Q: The target is inositol monophosphatase from Candidatus Buchananbacteria: MEHNFRPFITKIIKHAGRMAARDFKLKSKIKWKTSSDPVTETDVRINKYLFDEINKEFPGHNISSEELPIQENKSEYTWFVDPVDGTINFVQRIPFFGIIIGLAKGKEIIEAAIYNPIHDELFYAQKGQGAFSNDKKIISDARDELSKAYVDLSIWPGATYGLIGLEEQIVDKIYVGAHHCCIGLTAGYIAIGRIDATVFAGNKAWDTAGPYTYLSGSWT

The starting design is a 67-residue minibinder: DDDDDSLIKVRVEEPDGVPGLIFKNSKKSIKLGLKILKIILDKDVDSLEDVEKLSNENFEVYIFYFF

Predicted starting complex, target first:
Amino acid sequence: MEHNFRPFITKIIKHAGRMAARDFKLKSKIKWKTSSDPVTETDVRINKYLFDEINKEFPGHNISSEELPIQENKSEYTWFVDPVDGTINFVQRIPFFGIIIGLAKGKEIIEAAIYNPIHDELFYAQKGQGAFSNDKKIISDARDELSKAYVDLSIWPGATYGLIGLEEQIVDKIYVGAHHCCIGLTAGYIAIGRIDATVFAGNKAWDTAGPYTYLSGSWT
Amino acid sequence: DDDDDSLIKVRVEEPDGVPGLIFKNSKKSIKLGLKILKIILDKDVDSLEDVEKLSNENFEVYIFYFF
């Protein structure tokens, strides 16, 4: 099969997006994994779709997903999927959610895709090729003045991460602090300069797999 | 060697973990990110190297780039 993952990832993420958009119009039932971490039937169905398509195309690869058992093989390739990033927005019928697919080689992300199906906006990043929004190379830069910065504050209900204290420390120094409840799309917005940064705490690999994978403290 | 195509790197802790920051891999975005890190860490953080040194002292920070 091809070494070019982009056509395959684009195909399955857009199909998953159509599934999510359809279900967004048709109220989904909520289940709670924790007191502040909802899941829907849409999450489960899309996770299974992505798992099955990846496993069919790359049967030897590893797959890590939120809703299905981790598939561990001896490959250096690991897929990370988040079927509906921004599930609380999805449940609340706020049209700001996305599908995340990440591919790692060893511990390094080599492909990342974040798809907003409501606005048909695909953010795609590939090691050595840069980042793209709907096939256009992203060139824009962030604001470097703190007083002009638009910063996402990903604070979740029930969190004890100290982000309330952080918000108190930063709110008077930035232009806008906002809670978007969708770290994946916010990451896409950072890539194109709509938002300058996201502050978050305690995210799991599935919630953040698109632009990155589970890591411990390293920098290169 | 700076890696302008650097992959996104994140440190994830269990619940009650260290706050993380996502910003773009660009000169201006890095300057902004360091300003935010200086606030949230309450420490002099003037380079990404400084962040790595703090990590080696069992203080963990989530760093996130776009390529």

Where do they meet?

A: The binder's second strand pairs with a target strand, Gly20 and Ile22 making backbone hydrogen bonds to the target's Phe200 and Thr198. The binder's helix lies against Leu146, Leu166 and Ile170, while its third strand reaches Ile190, Ala191 and Tyr212. All structures and outcomes here are computed, not measured. Each candidate is compared with the baseline, the best design so far.

Q: If K9L were made in the binder's first strand, would binding suffer?

A: No, predicted binding actually improves. Lys9 has no steady contact, whereas Leu9 packs against the target's Phe200. An uncharged hydrocarbon side chain probably suits that aromatic ring better. The pose also shifts, bringing the binder's Leu7 onto Ala187 and Ile190, so the gain may not be purely local. K9L enters the baseline.

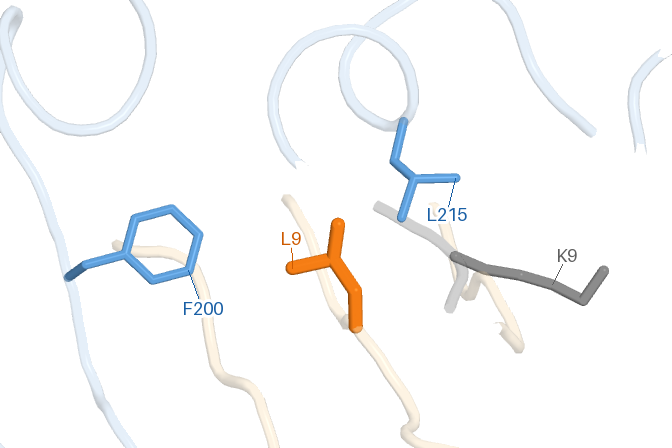
K9L near the target's Phe200 and Leu215, with the old binder laid onto the new pose, the old side chain gray, the new one orange and target residues blue. Only one of the repeated predictions is pictured each time, with dashes for its possible hydrogen bonds; the text follows the consensus of the predictions, so the two can differ.

Q: If the binder's helix carried I39A, would binding get stronger?

A: No, it is expected to stay about the same. Ile39 rests on the target's Gln169, while the smaller alanine only grazes Gln169, Ile170 and Lys173. Neighbouring binder residue Ile40 picks up Ile170, which may compensate. The baseline keeps Ile39.

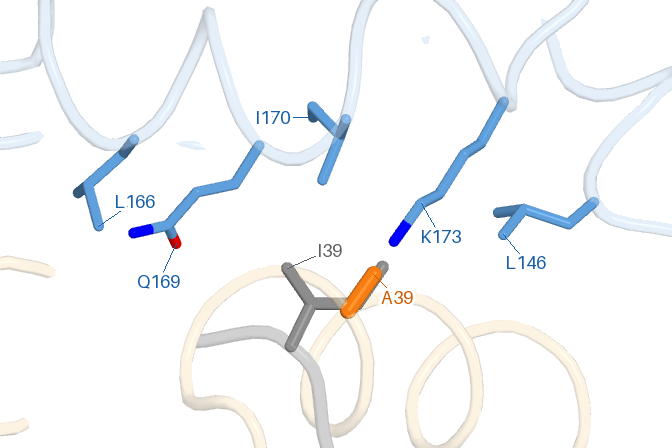
I39A beside the target's Gln169, Ile170 and Lys173.

Q: Would F67W, at the binder's C-terminus, be preferred over the baseline?

A: No, neither is predicted to bind better. Phe67 lies against the target's Ala125 and Lys127, and the larger tryptophan adds Ile109 and Gln126. That extra contact brings no evident benefit, so Phe67 stays.

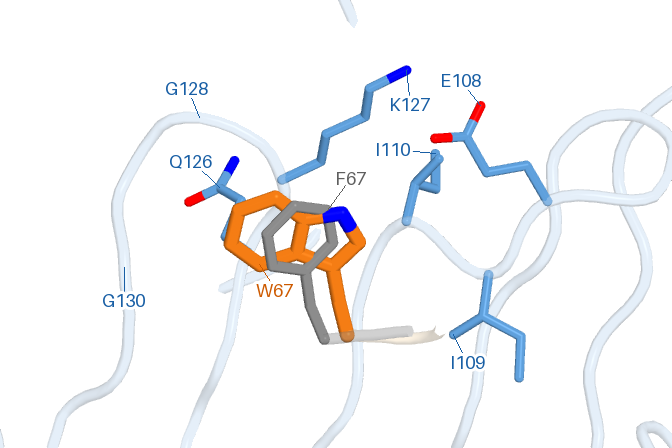
F67W among the target's Ile109, Gln126 and Lys127.

Q: Would binding suffer with L21H, in the pairing strand?

A: Yes, the model says it would. Leu21 packs against the target's Val199. Histidine keeps that contact and adds a hydrogen bond to the backbone of Thr198. The cost of shielding a polar ring from water beside a valine may outweigh the new bond. The substitution is dropped.

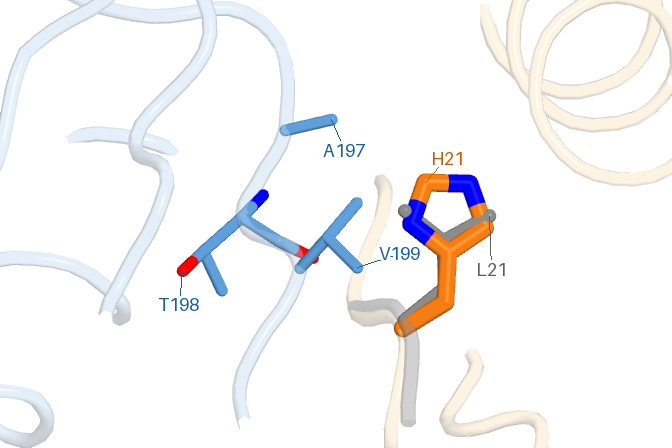
L21H alongside the target's Ala197, Thr198 and Val199.

Q: Would F66V, in the third strand, strengthen binding?

A: No, predicted binding is about level. Phe66 touches the target's Ile109, Tyr212 and Leu215, and valine retains only Leu215. The ring therefore seems dispensable in this design, though the baseline keeps it.

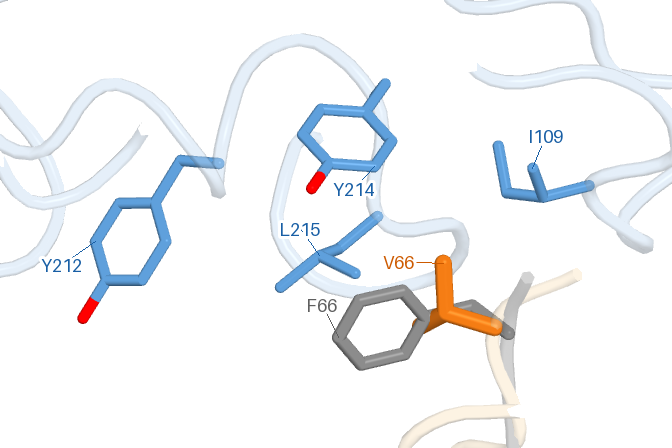
F66V near the target's Ile109, Tyr212 and Leu215.

Q: Would the D4G/L21W/I40F candidate be preferred?

A: No, the baseline binds better in the prediction. In the binder's N-terminal loop, Asp4 brushes the target's Gly130, and glycine brushes Ala191 instead. Trp21 packs on Val199 as leucine does. In the helix, Phe40 keeps Leu166 but trades Val199 for Gly162, and the binder's Ile36 loses Ile170. The larger rings may fit poorly here, but no single substitution can be blamed. None is kept.

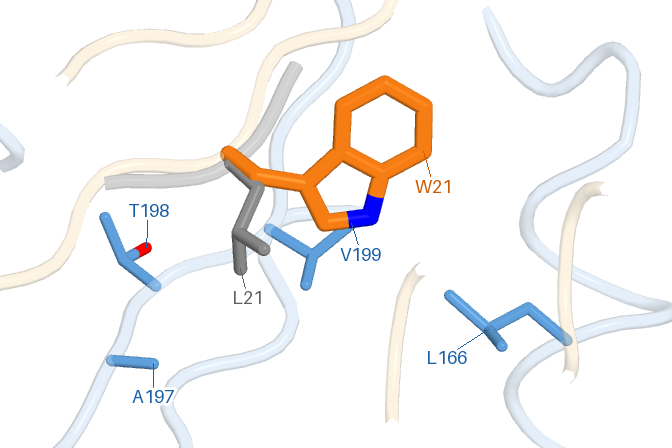
L21W near the target's Leu166, Thr198 and Val199.

Q: If F67A were made, would binding suffer?

A: No, it is predicted to hold steady. Alanine gives up the target's Ala125, keeps Lys127 and touches Ile110. With both a larger and a much smaller residue tolerated, this terminal side chain appears to matter little. The baseline is unchanged.

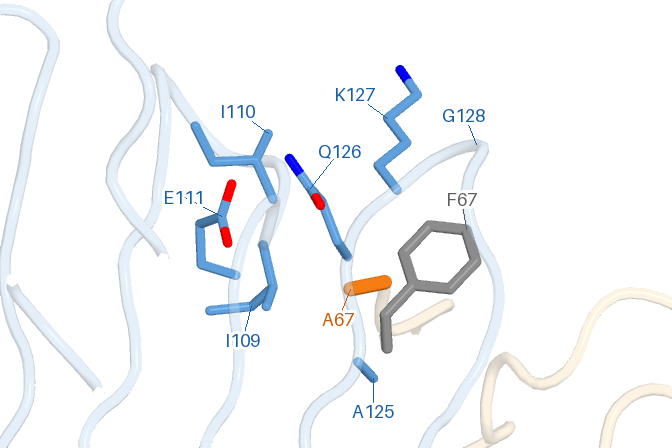
F67A near the target's Ile110, Ala125 and Lys127.

Q: If the pairing strand carried P19I, would binding get stronger?

A: Yes, much stronger, according to the prediction. Pro19 only skims the target's Tyr161, Phe200 and Ala201, whereas isoleucine packs against Leu166. The binder's Val18 also gains a backbone hydrogen bond with Gly202, extending the strand pairing, and its Glu13 forms a salt bridge with Lys204. Proline restricts backbone shape, so removing it plausibly lets this stretch settle against the target. P19I is carried forward.

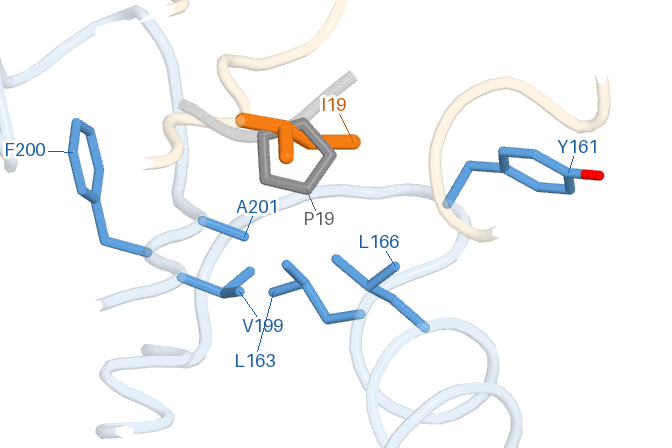
P19I beside the target's Tyr161, Leu166 and Phe200.

Q: Would E14F/L21V/K24R be preferred over that baseline?

A: Yes, it is predicted to bind better. In the first strand, Glu14 lightly touches the target's Lys204, and phenylalanine lightly touches both Lys204 and Leu163. Val21, like leucine in this pose, only skirts Thr198 and Val199. Further along the pairing strand, Arg24 stays on Ala191 but loses lysine's Ser140 contact and its hydrogen bond to the Ala191 backbone.

These direct contacts hardly explain the gain. It may come from added hydrophobic packing nearby, as the binder's Ile19 reaches Leu163 and its Ile40 reaches Ile170. All three substitutions join the baseline, with no way to divide the credit.

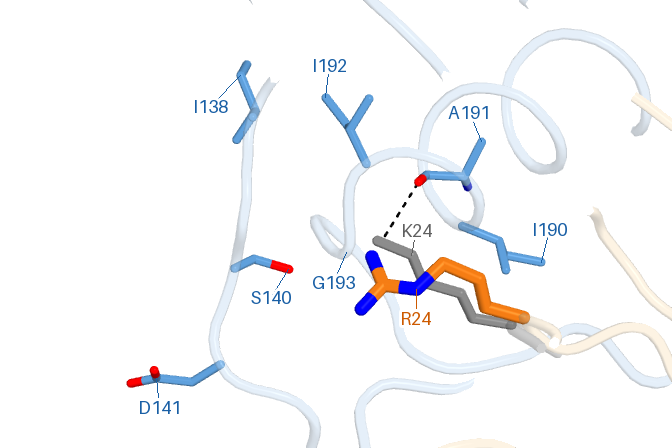
K24R near the target's Ser140, Asp141 and Ala191.

Q: Would D5G, at the start of the first strand, hurt binding?

A: No, computed binding holds steady. Asp5 grazes the target's Gly130, and glycine grazes Ala131 and Ala191. The binder's Asp4 gains a backbone hydrogen bond with Ala131, but this rearrangement at the edge of the site yields no clear advantage. Asp5 stays.

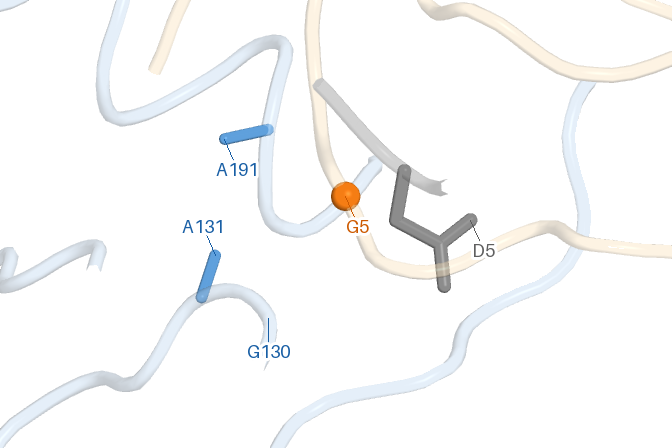
D5G near the target's Gly130, Ala131 and Ala191.

Q: If the binder carried L9F, would binding get stronger?

A: No, it is expected to weaken instead. Leu9 contacts both Phe200 and Tyr212 of the target. Phenylalanine keeps only Tyr212, and the binder's Ile22 also loses Phe200, although Val18 picks it up. Hydrophobicity alone seems insufficient: a branched leucine probably fits these rings better than another rigid ring does. Leu9 remains.

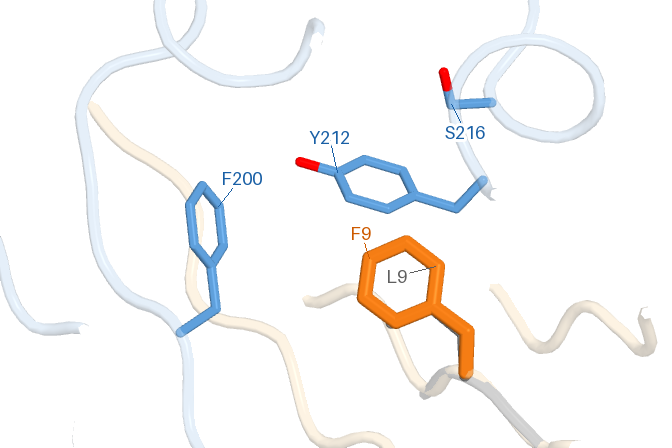
L9F with the target's Phe200, Tyr212 and Ser216.

Q: Would L7I/I22W/R24Y be preferred for engaging the target?

A: No, the baseline is predicted to bind far better. Leu7 covers the target's Ala187, Ile190 and Ala191, while isoleucine holds only Ala187. Trp22 keeps Phe200 and the backbone bond to Thr198 and adds Ile183, Ala187 and Tyr212, but loses Ile190. Tyr24 adds Ser140 to arginine's Ala191 contact.

Both positions that packed on Ile190 thus let go of it, and tryptophan may be too bulky for this patch. Either could contribute, but the effects cannot be separated. The set is discarded.

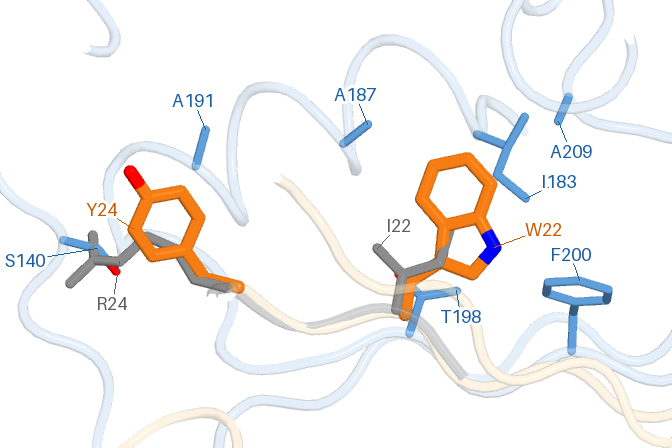
I22W/R24Y among the target's Ser140, Ile183, Ala187, Ala191 and Phe200.

Q: If I36Y/I40W/F66L were made, would binding suffer?

A: Yes, severely, in the prediction. In the helix, Tyr36 presses on the target's Leu146, Val151 and Ile170, which isoleucine only brushes. Trp40 keeps Leu166, adds Leu163 and a hydrogen bond to the Tyr161 backbone, but gives up Ile170 and Val199. Leu66 touches Tyr212 where phenylalanine touches Ser216.

The binder's Ile19 also loses Leu166, and its Ile39 loses Lys173. Since position 66 tolerates valine in an earlier baseline, crowding by the large helix residues is the likelier cause, though neither is tested alone. The baseline stands.

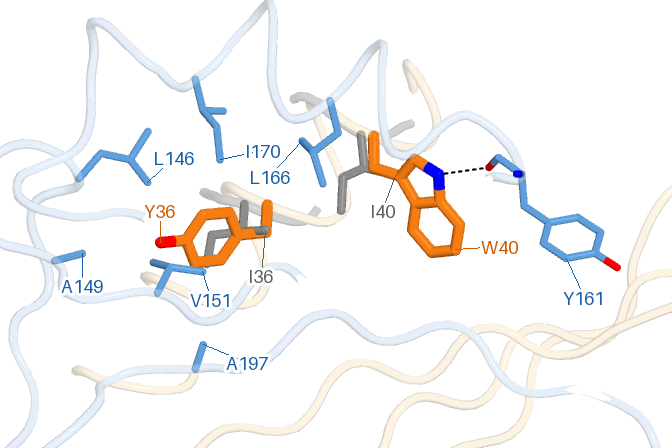
I36Y/I40W among the target's Leu146, Val151, Tyr161, Leu166 and Ile170.

Q: Would R11N/I63V/Y65K make binding stronger?

A: No, modelled binding weakens. Arg11, in the first strand, is in faint contact with the target's Asp207, and asparagine with Ala205. Third-strand positions 63 and 65 have no steady target contact before or after. Elsewhere, the binder's Leu9 loses Tyr212, Asp16 loses its packing on Thr160, and Ile40 loses Ile170. The substituted residues' own contacts explain little, so an indirect effect on the binder's sheet is possible. None is adopted.

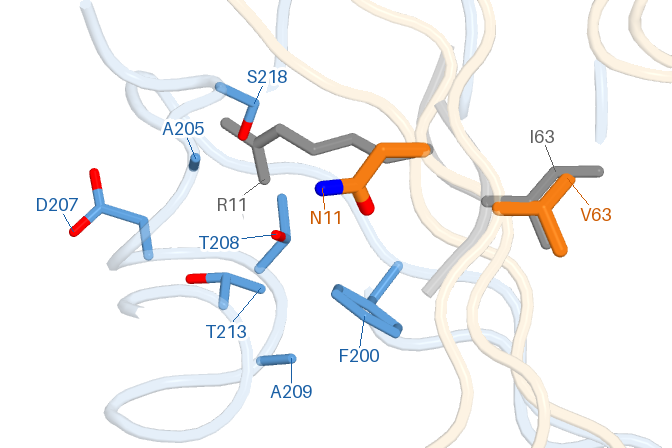
R11N/I63V with the target's Ala205, Asp207 and Thr213.

Q: Would I19R be preferred over the baseline?

A: No, neither is expected to bind better. Ile19 packs on the target's Leu163 and Leu166. Arginine keeps Leu166, presumably through the hydrocarbon part of its side chain. This suggests that the gain from P19I owes more to removing proline or reaching Leu166 than to isoleucine specifically. Ile19 is retained.

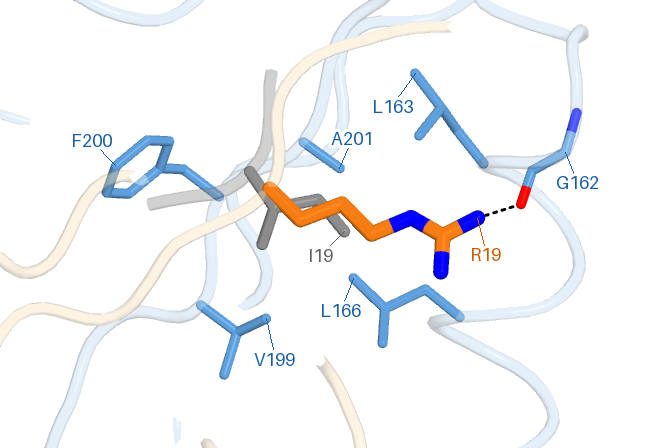
I19R near the target's Leu163, Leu166 and Val199.

Q: Which design is best overall?

A: The one carrying K9L/E14F/P19I/L21V/K24R. It is predicted to bind far better than the starting design, and its modelled interface is confident.

Its sequence is: DDDDDSLILVRVEFPDGVIGVIFRNSKKSIKLGLKILKIILDKDVDSLEDVEKLSNENFEVYIFYFF

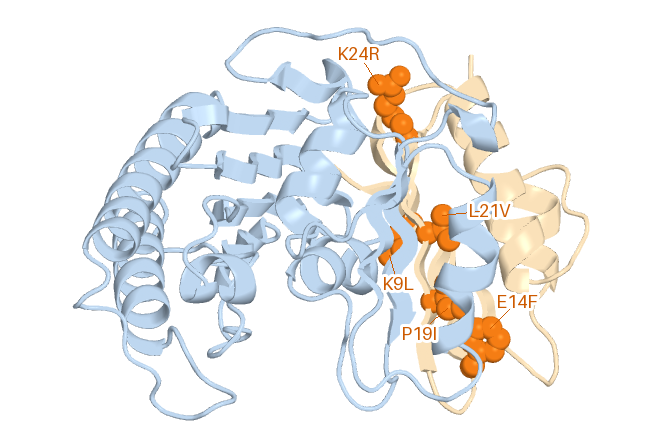
The whole final complex, with the target pale blue, the binder pale orange and side chains that differ from the start as orange spheres.

Q: What does this target want from a binder?

A: The predictions favor a paired strand with medium-sized aliphatic side chains around it. The backbones of the binder's Val18, Gly20 and Ile22 bond to the target's Gly202, Phe200 and Thr198. Position 19 does best with something other than proline that reaches Leu166, and either isoleucine or arginine serves.

On one side, the binder's Leu7, Leu9 and Ile22 cover the target's Ala187, Ile190, Phe200 and Tyr212, with leucine favored over lysine or phenylalanine at position 9. On the other, the helix sets Leu32 against Leu146 and Ile40 against Leu166, Ile170 and Val199. The binder's Glu13 and Lys31 add salt bridges to Lys204 and Asp144, though their worth is untested. Binder positions 5, 39, 66 and 67 tolerate smaller residues.

The predictions disfavor histidine at position 21 and combinations that put large aromatics at 22, 36 or 40. Extra contacts or a new hydrogen bond do not by themselves improve predicted binding, and the favored side chains appear to be those that fit without displacing their neighbours.